A nanobody on a protocadherin: reading an interface one design at a time

The target is protocadherin gamma-A8-like from Percomorphaceae, possibly one domain of it: MVAEMVPRSADVGYLVTKVVAVDVDSGQNAWLSYKLQKATDRALFEVGLQNGEIRTIRQVTDKDAVKQRLTVVVEDNGQPSRSATVIVNVAVADSFPEVLSEFSDFPHE

The binder is a nanobody, numbered sequentially from its first residue, and this is the first parent: QVQLVESGGGLVQAGGSLRLSCAASGSISSSLIAGWYRQAPGKQRELVAAIILGDRINYADSVKGRFTLSRDNAKNTVYLQMNSLKPEDTAVYYCNVKGVREYWGQGTQVTVSS

This is the structural model for those sequences.
């Protein structure tokens, strides 16, 4: 299991990761939208509706859990519309030892 | 980490068939897009076929009706069945998986002789 890292010193708006967009070079026009379905702390992260960018929306503090789990719903504009979910595991930490300790037991998706 | 290993490339006569396989070292069930790209000498890499949101398959116009993309989640493998091959299909074919992170294989050469 791969986890994304957010240092506690990160500025608000820190780019955690980007959930994949459709390859525009294909000549295929699948519009994808991205929404945060679930989160350990919904007030900490947001997902860009059209670009899939996951960013912090407030300053991280010592009280935030190191282990943050996000569920992102991705939906296309087809008829019928198709959707899928992806789990994003995020470590909020100041150092590698803390991150390694928290994610050593993450299950596979 | 997901590592992608392509196989099944080679030399084939025009009109022939090849089946490419892409084995993943981790689960691809969490991927949103899995598929194949190709790059011919002196050309830009182009999409060949992709499974989007686990269900919808997009093909490049140049391969529609000849190529079939499939996925076996139990084996963590993506397949590209290439039929009615043409010399213009000659390229290095790359497996690609996208989701939270993007992964690429090292590529497998497909050469179609006339």
């Amino acid at each position: 299991m791969v986890a994304e890292m957010v240092p506690r010193s990160a500025d608000v708006g820190y780019l955690v990761t980007k959930v994949v967009a459709v390859d525009v070079d294909s000549g295929q026009n699948a519009w994808l939208s991205y929404k945060l379905q679930k989160a350990t702390d919904r007030a900490l992260f947001e997902v860009g509706l059209q670009n899939g960018e996951i960013r912090t929306i407030r300053q991280v503090t010592d009280k935030d859990a190191v282990k943050q789990r996000l569920t992102v719903v991705v939906e296309d504009n087809g008829q019928p519309s198709r959707s899928a979910t992806v789990i994003v595991n995020v470590a909020v930490a100041d150092s590698f030892p803390e991150v390694l300790s928290e994610f050593s037991d993450f299950p596979h998706e | 980490q997901v590592q992608l290993v392509e196989s099944g490339g080679g030399l084939v006569q025009a009109g022939g068939s090849l089946r490419l396989s892409c084995a993943a070292s981790g689960s691809i069930s969490s991927s949103l897009i899995a598929g194949w790209y190709r790059q011919a000498p002196g050309k830009q890499r182009e999409l060949v076929a992709a499974i989007i949101l686990g269900d919808r398959i997009n093909y490049a116009d140049s391969v529609k009706g000849r190529f079939t993309l499939s996925r076996d989640n139990a084996k963590n493998t993506v397949y590209l069945q290439m039929n009615s091959l043409k010399p213009e299909d000659t390229a290095v074919y790359y497996c690609n998986v996208k989701g939270v992170r993007e992964y690429w294989g090292q590529g497998t050469q497909v050469t179609v002789s006339s």

Every structure here is a computer model, and every effect on binding is a prediction made from such models, not a measurement.

What happens when two CDR2 residues of the binder change together, R56H + N58Y? Predicted affinity falls by a large margin, so the parent stays as it is. In the parent, R56 forms a salt bridge with the target's D76, while N58 has no lasting contact. The new side chains have no reliable modelled placement. Histidine is smaller than arginine and mostly neutral, so it is probably a weaker partner for D76. The two mutations arrive together, so the share of N58Y is unknown.

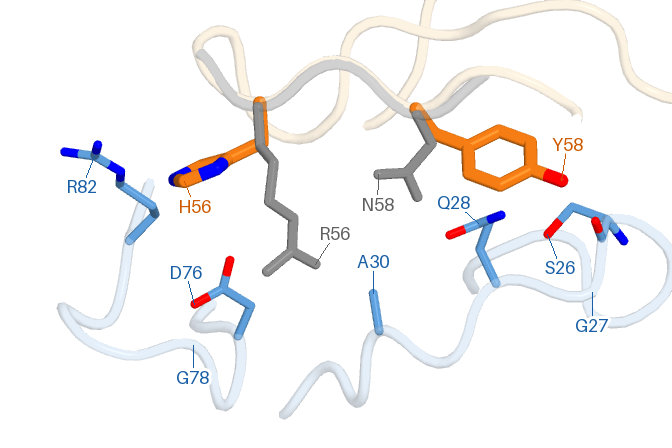
R56H + N58Y laid onto the parent's pose, with the old side chains gray, the new ones orange and target residues including S26, D76 and R82 blue. Dashes in these pictures mark polar contacts in a single prediction; some don't hold up in repeat predictions, and the text doesn't count them.

What if the binder loses side chain at two places, with N58G in CDR2 + Y103V in CDR3? This design ranks worse, a plain loss, and the parent is kept. Neither original residue does much at the modelled interface: N58 holds nothing steadily, and Y103 only grazes the target's V2. Both mutations remove size and polarity, which may cost something, but the contacts do not really explain the result.

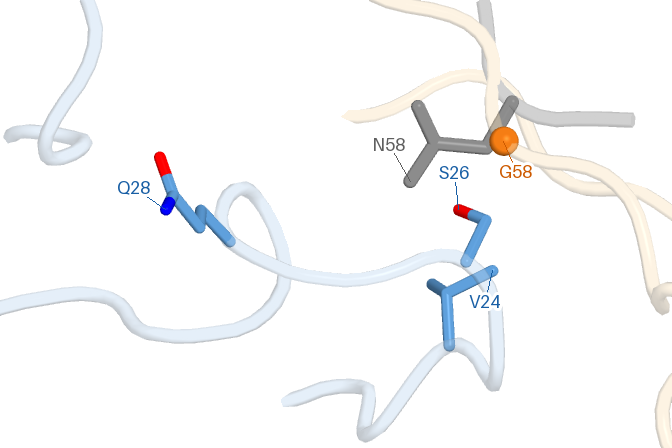
Close-up of N58G, with the target's V24, S26 and Q28.

Next, CDR3: what do K98V + G99I do? The calculation disfavors the pair strongly, and neither is carried forward. In the parent, K98 lies against the target's V20, and the backbone of G99 hydrogen-bonds to the backbone of that same valine. Glycine has no side chain, so a bulky isoleucine may crowd this close contact. With both residues changed, though, the loss cannot be assigned to either.

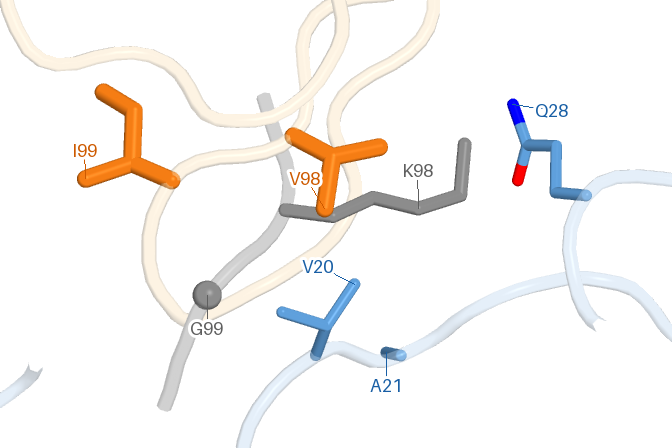
Close-up of K98V + G99I, with the target's V20, A21 and Q28.

Back in CDR2, what do L53W + G54R do at the tip of the loop? Predicted affinity rises, a plain gain, and both mutations enter the parent. L53 already rests on the target's L32, V74, D76, R82 and A84. W53 covers a broad patch, A21, L32, V74, E75, R82, S83 and A84, and its side chain adds a hydrogen bond to the backbone of A21. R54 just grazes T85, where G54 had no steady contact. The whole pose shifts a little: the binder's own L32 trades V74 for A21, and its I33 gains D23. The likely reason is tryptophan's large aromatic surface, which can cover more of the target than leucine, though R54 may contribute too.

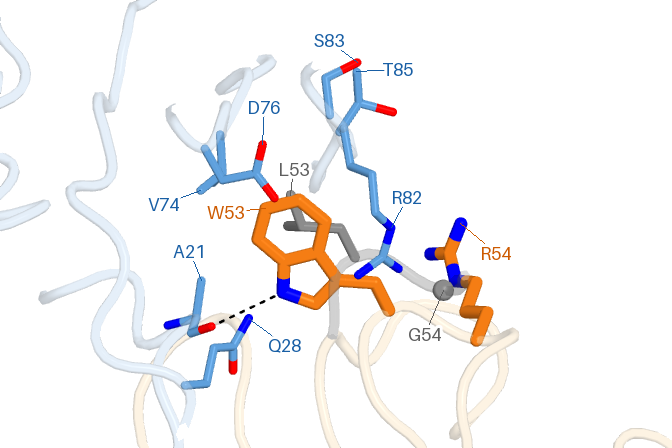
Close-up of L53W + G54R, with target residues including A21, V74, R82 and T85.

Does A34L in CDR1 + N58K in CDR2 help this new parent? The pair is favored by the calculation, again a plain gain, and both are kept. Position 34 touches nothing on the target before or after. At 58, the asparagine side chain hydrogen-bonds to the backbone of S26 in the parent; K58 instead forms a salt bridge with D25. Elsewhere, R54 gains a side-chain hydrogen bond to the backbone of T85, while the framework residue L47 loses its contact with S26. A positive lysine plausibly suits this acidic stretch of the target, but A34L could also matter indirectly.

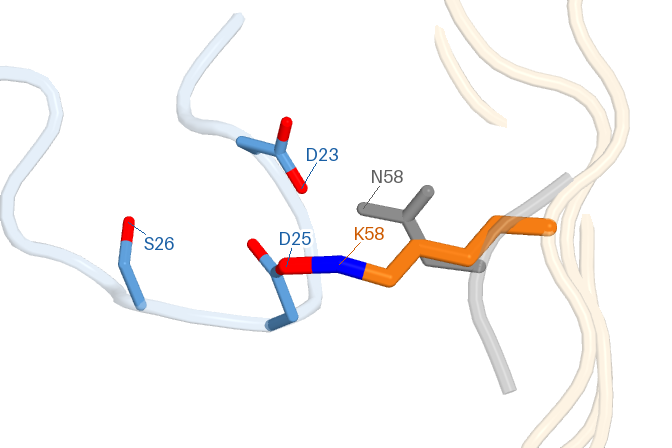
Close-up of N58K, with the target's D23, D25 and S26.

What follows from A50W in CDR2 + R101Y in CDR3? A large predicted loss follows, and the parent is unchanged. A50 has no steady contact. R101 is busy: its side chain packs against the target's E4 and forms a salt bridge with it, and its backbone hydrogen-bonds to the backbone of K18. Tyrosine carries no positive charge, so it probably cannot replace the salt bridge. The large tryptophan at 50 may do harm as well; this design cannot separate the two.

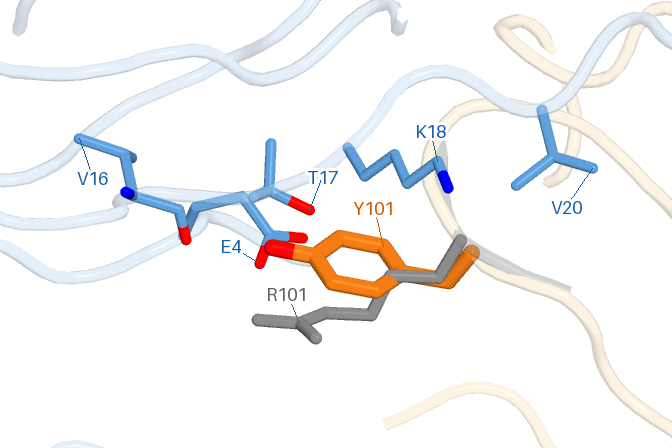
R101Y laid onto the parent's pose, with the target's E4, V16, T17, K18 and V20.

Can a single mutation in CDR1, S31F, matter? It is predicted to improve binding, a plain gain, and F31 joins the parent. Yet neither S31 nor F31 touches the target in the models. The one recorded difference is in CDR3, where E102 now rests against V20. Any benefit of the phenylalanine would therefore have to be indirect, and the contacts do not show how it arises.

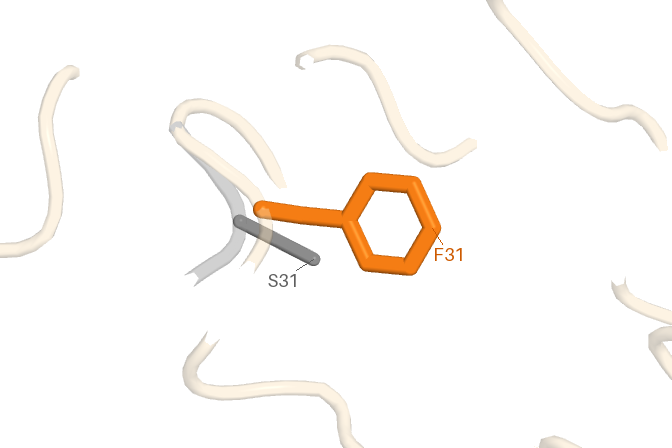
Close-up of S31F, where no target residue is close enough to be drawn.

What does G99I do when it is the only mutation? It ranks far worse than the parent and is dropped. G99 still has its backbone hydrogen bond to V20, and I99 has no dependable modelled position. Here isoleucine alone is enough for a large predicted loss, which fits the idea that a side chain at this position crowds the contact.

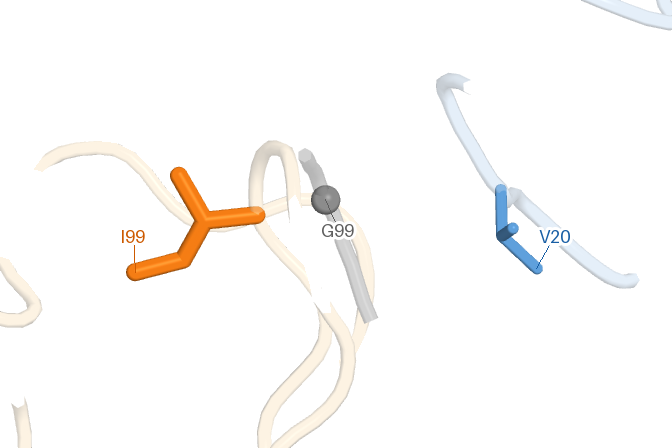
Close-up of G99I, with the target's V20.

How much depends on the charge of R101, if R101Q is tried alone? A great deal, it seems: predicted affinity drops sharply, and the arginine stays. Q101 still hydrogen-bonds to E4, but the salt bridge is gone, and so is the backbone hydrogen bond to K18. Glutamine is polar but neutral, so a hydrogen bond to E4 is probably a poor substitute for a pairing of opposite charges.

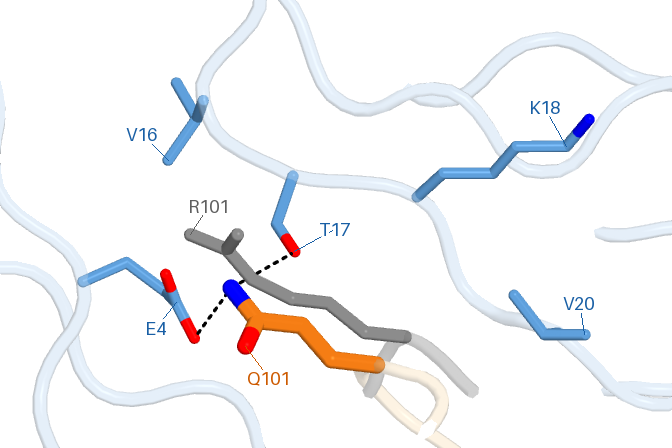
Close-up of R101Q, with the target's E4, V16, T17, K18 and V20.

What if R56S in CDR2 is combined with G99N in CDR3? The result is a large predicted loss, and the parent stands. In this parent, R56 no longer pairs with D76; it sits near the target's R82, a like charge. Removing that arginine might look harmless, but the pair cannot tell us whether it is. Asparagine at 99 is polar and fairly small, yet it still puts a side chain where glycine has none, a plausible source of trouble.

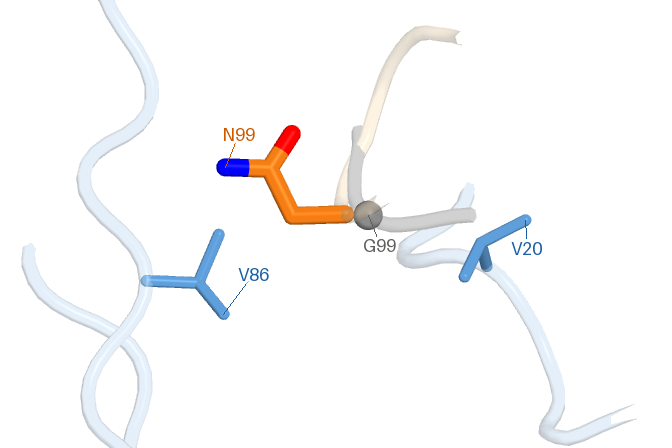
Close-up of G99N, with the target's V20 and V86.

Do two aromatic residues, S30Y in CDR1 + E102F in CDR3, find a place on the target? The calculation disfavors them heavily, and neither is kept. S30 only brushes the target's V86, while E102 lies against V20. An aromatic ring might be expected to like a valine, so simple hydrophobic matching does not predict this outcome. Both rings are much larger than what they replace, and crowding is one possible reason.

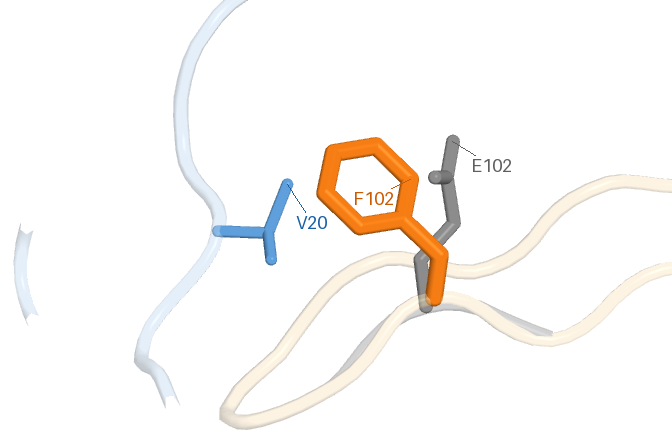
E102F laid onto the parent's pose, with the target's V20.

Would a charged side chain at 99 fare differently, as in G99E alone? It is predicted to impair binding severely, and G99 remains. The parent's backbone contact with V20 is the feature at stake, and the glutamate has no trustworthy modelled placement. Several valines lie nearby on the target, so a negative charge probably finds little to pair with, on top of the added bulk.

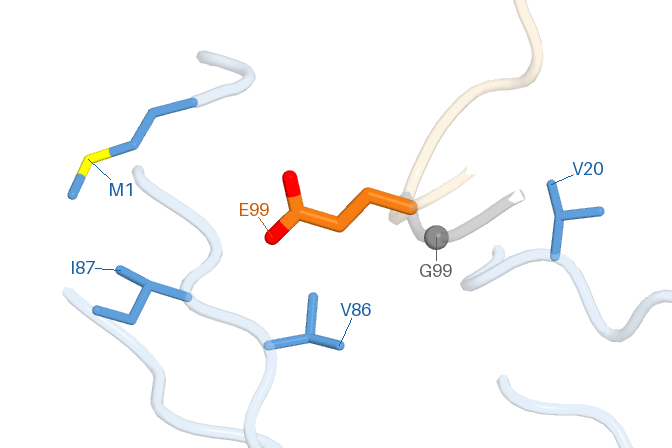
Close-up of G99E, with the target's M1, V20, V86 and I87.

What about a charge reversal in CDR2 with a greasy residue in CDR3, R54E + G99L? Predicted affinity falls far below the parent's, and both mutations are discarded. R54 gives up a side chain that hydrogen-bonds to the backbone of T85, and G99 gives up its lack of any side chain. Leucine is hydrophobic, like the valines around it, so if it contributes to the loss, size is a likelier cause than polarity. The effect of R54E by itself stays open.

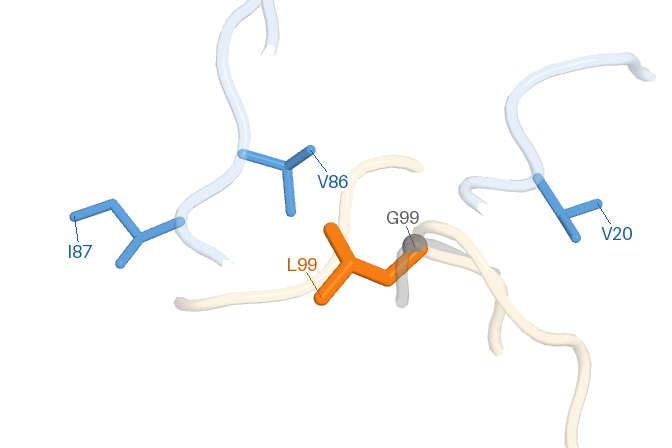
G99L laid onto the parent's pose, with the target's V20, V86 and I87.

Can leucine serve at two other CDR3 positions, V100L + E102L? This design ranks far worse, and the parent keeps its valine and glutamate. V100 packs against the target's E4, T17 and V88, and E102 against V20. Leucine is only slightly larger than valine and equally greasy, so if V100L matters, the pocket is probably tight. The loss could equally come from E102L.

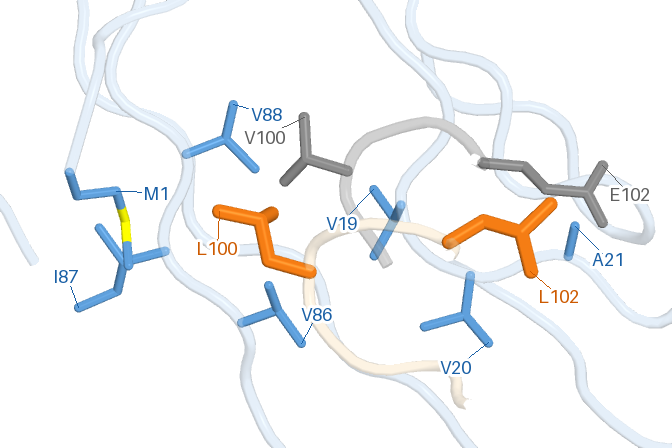
Close-up of V100L + E102L, with target residues including V20, V86, I87 and V88.

What does proline do at 99, with G99P as the only mutation? It brings another large predicted loss, and the glycine is retained. The contact in question is again the backbone hydrogen bond to V20. Proline is rigid where glycine is flexible, so the loop may be unable to take the shape this contact needs.

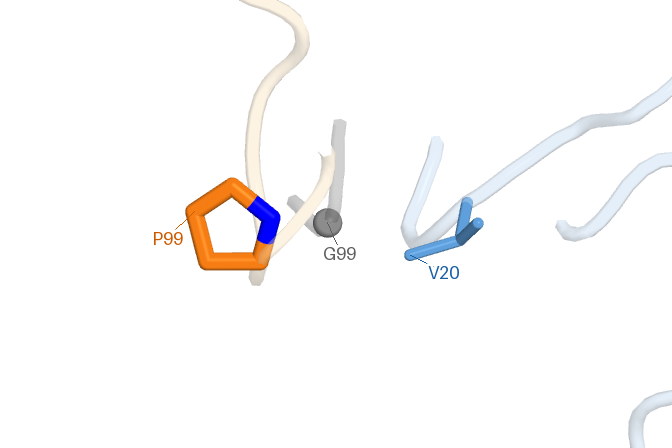
Close-up of G99P, with the target's V20.

What if CDR3 has its positive charge moved, by G99K + R101A? Predicted affinity falls steeply, and the parent is unchanged. A101 cannot form the salt bridge with E4, since alanine has no charge, and K99 adds a long side chain beside V20. A lysine at 99 evidently does not make up for the missing arginine in this calculation, though the two effects cannot be split.

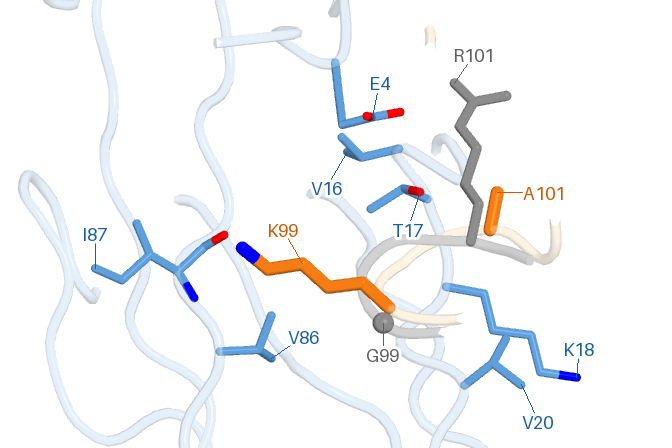
R101A + G99K laid onto the parent's pose, with target residues including E4, K18, V20 and V86.

Finally, how do I52L in CDR2 + R101I in CDR3 fare? They give a large predicted loss and are not carried forward. I52 rests against the target's D23, and leucine is close to it in size and character. R101I is the more drastic change, replacing the charge that pairs with E4 by a greasy side chain, and is the likelier cause, though not a proven one.

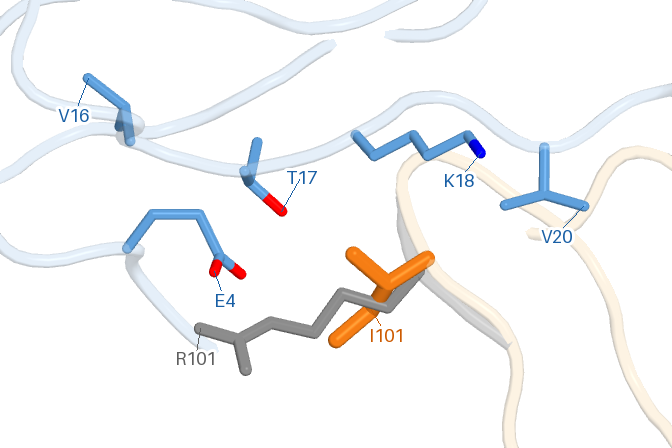
R101I laid onto the parent's pose, with the target's E4, V16, T17, K18 and V20.

The best design is therefore the parent that carries L53W + G54R + A34L + N58K + S31F, and it ranks far better than the starting one: QVQLVESGGGLVQAGGSLRLSCAASGSISSFLILGWYRQAPGKQRELVAAIIWRDRIKYADSVKGRFTLSRDNAKNTVYLQMNSLKPEDTAVYYCNVKGVREYWGQGTQVTVSS

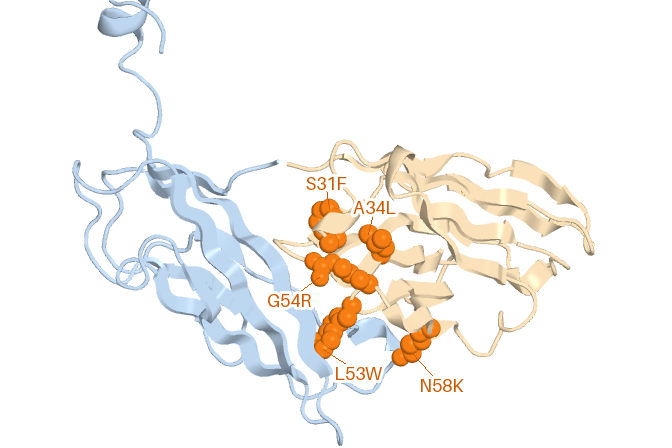
The whole final complex, with the target pale blue, the binder pale orange and the side chains that differ from the start shown as orange spheres.

What does this target want from a binder? The model of the final interface is only moderately confident, so these are leanings of the predictions. At 101 in CDR3 they favor arginine, which pairs with E4; glutamine fails alone, and tyrosine, alanine and isoleucine fail in company. At 99 they favor glycine, whose backbone meets V20. Isoleucine, glutamate and proline each bring a large loss alone, and every pair with a change at 99 loses too, so avoid any side chain there.

In CDR2, the predictions favor a broad aromatic residue at 53, where W53 spreads over A21, L32, V74 and their neighbors, and a long positive side chain at 54 that can reach the backbone of T85. At 58 they favor lysine, beside the acidic D23 and D25; its modelled partner is D25 when it first appears and D23 in the final design. These gains came in pairs, so each share is uncertain. Leucine at 34 and phenylalanine at 31 go with gains without touching the target.

Valine at 100 and glutamate at 102 are best left alone, since the changes tried there lose, though only in combination. The same caution applies to R56, whose replacements by histidine and serine were never tested alone.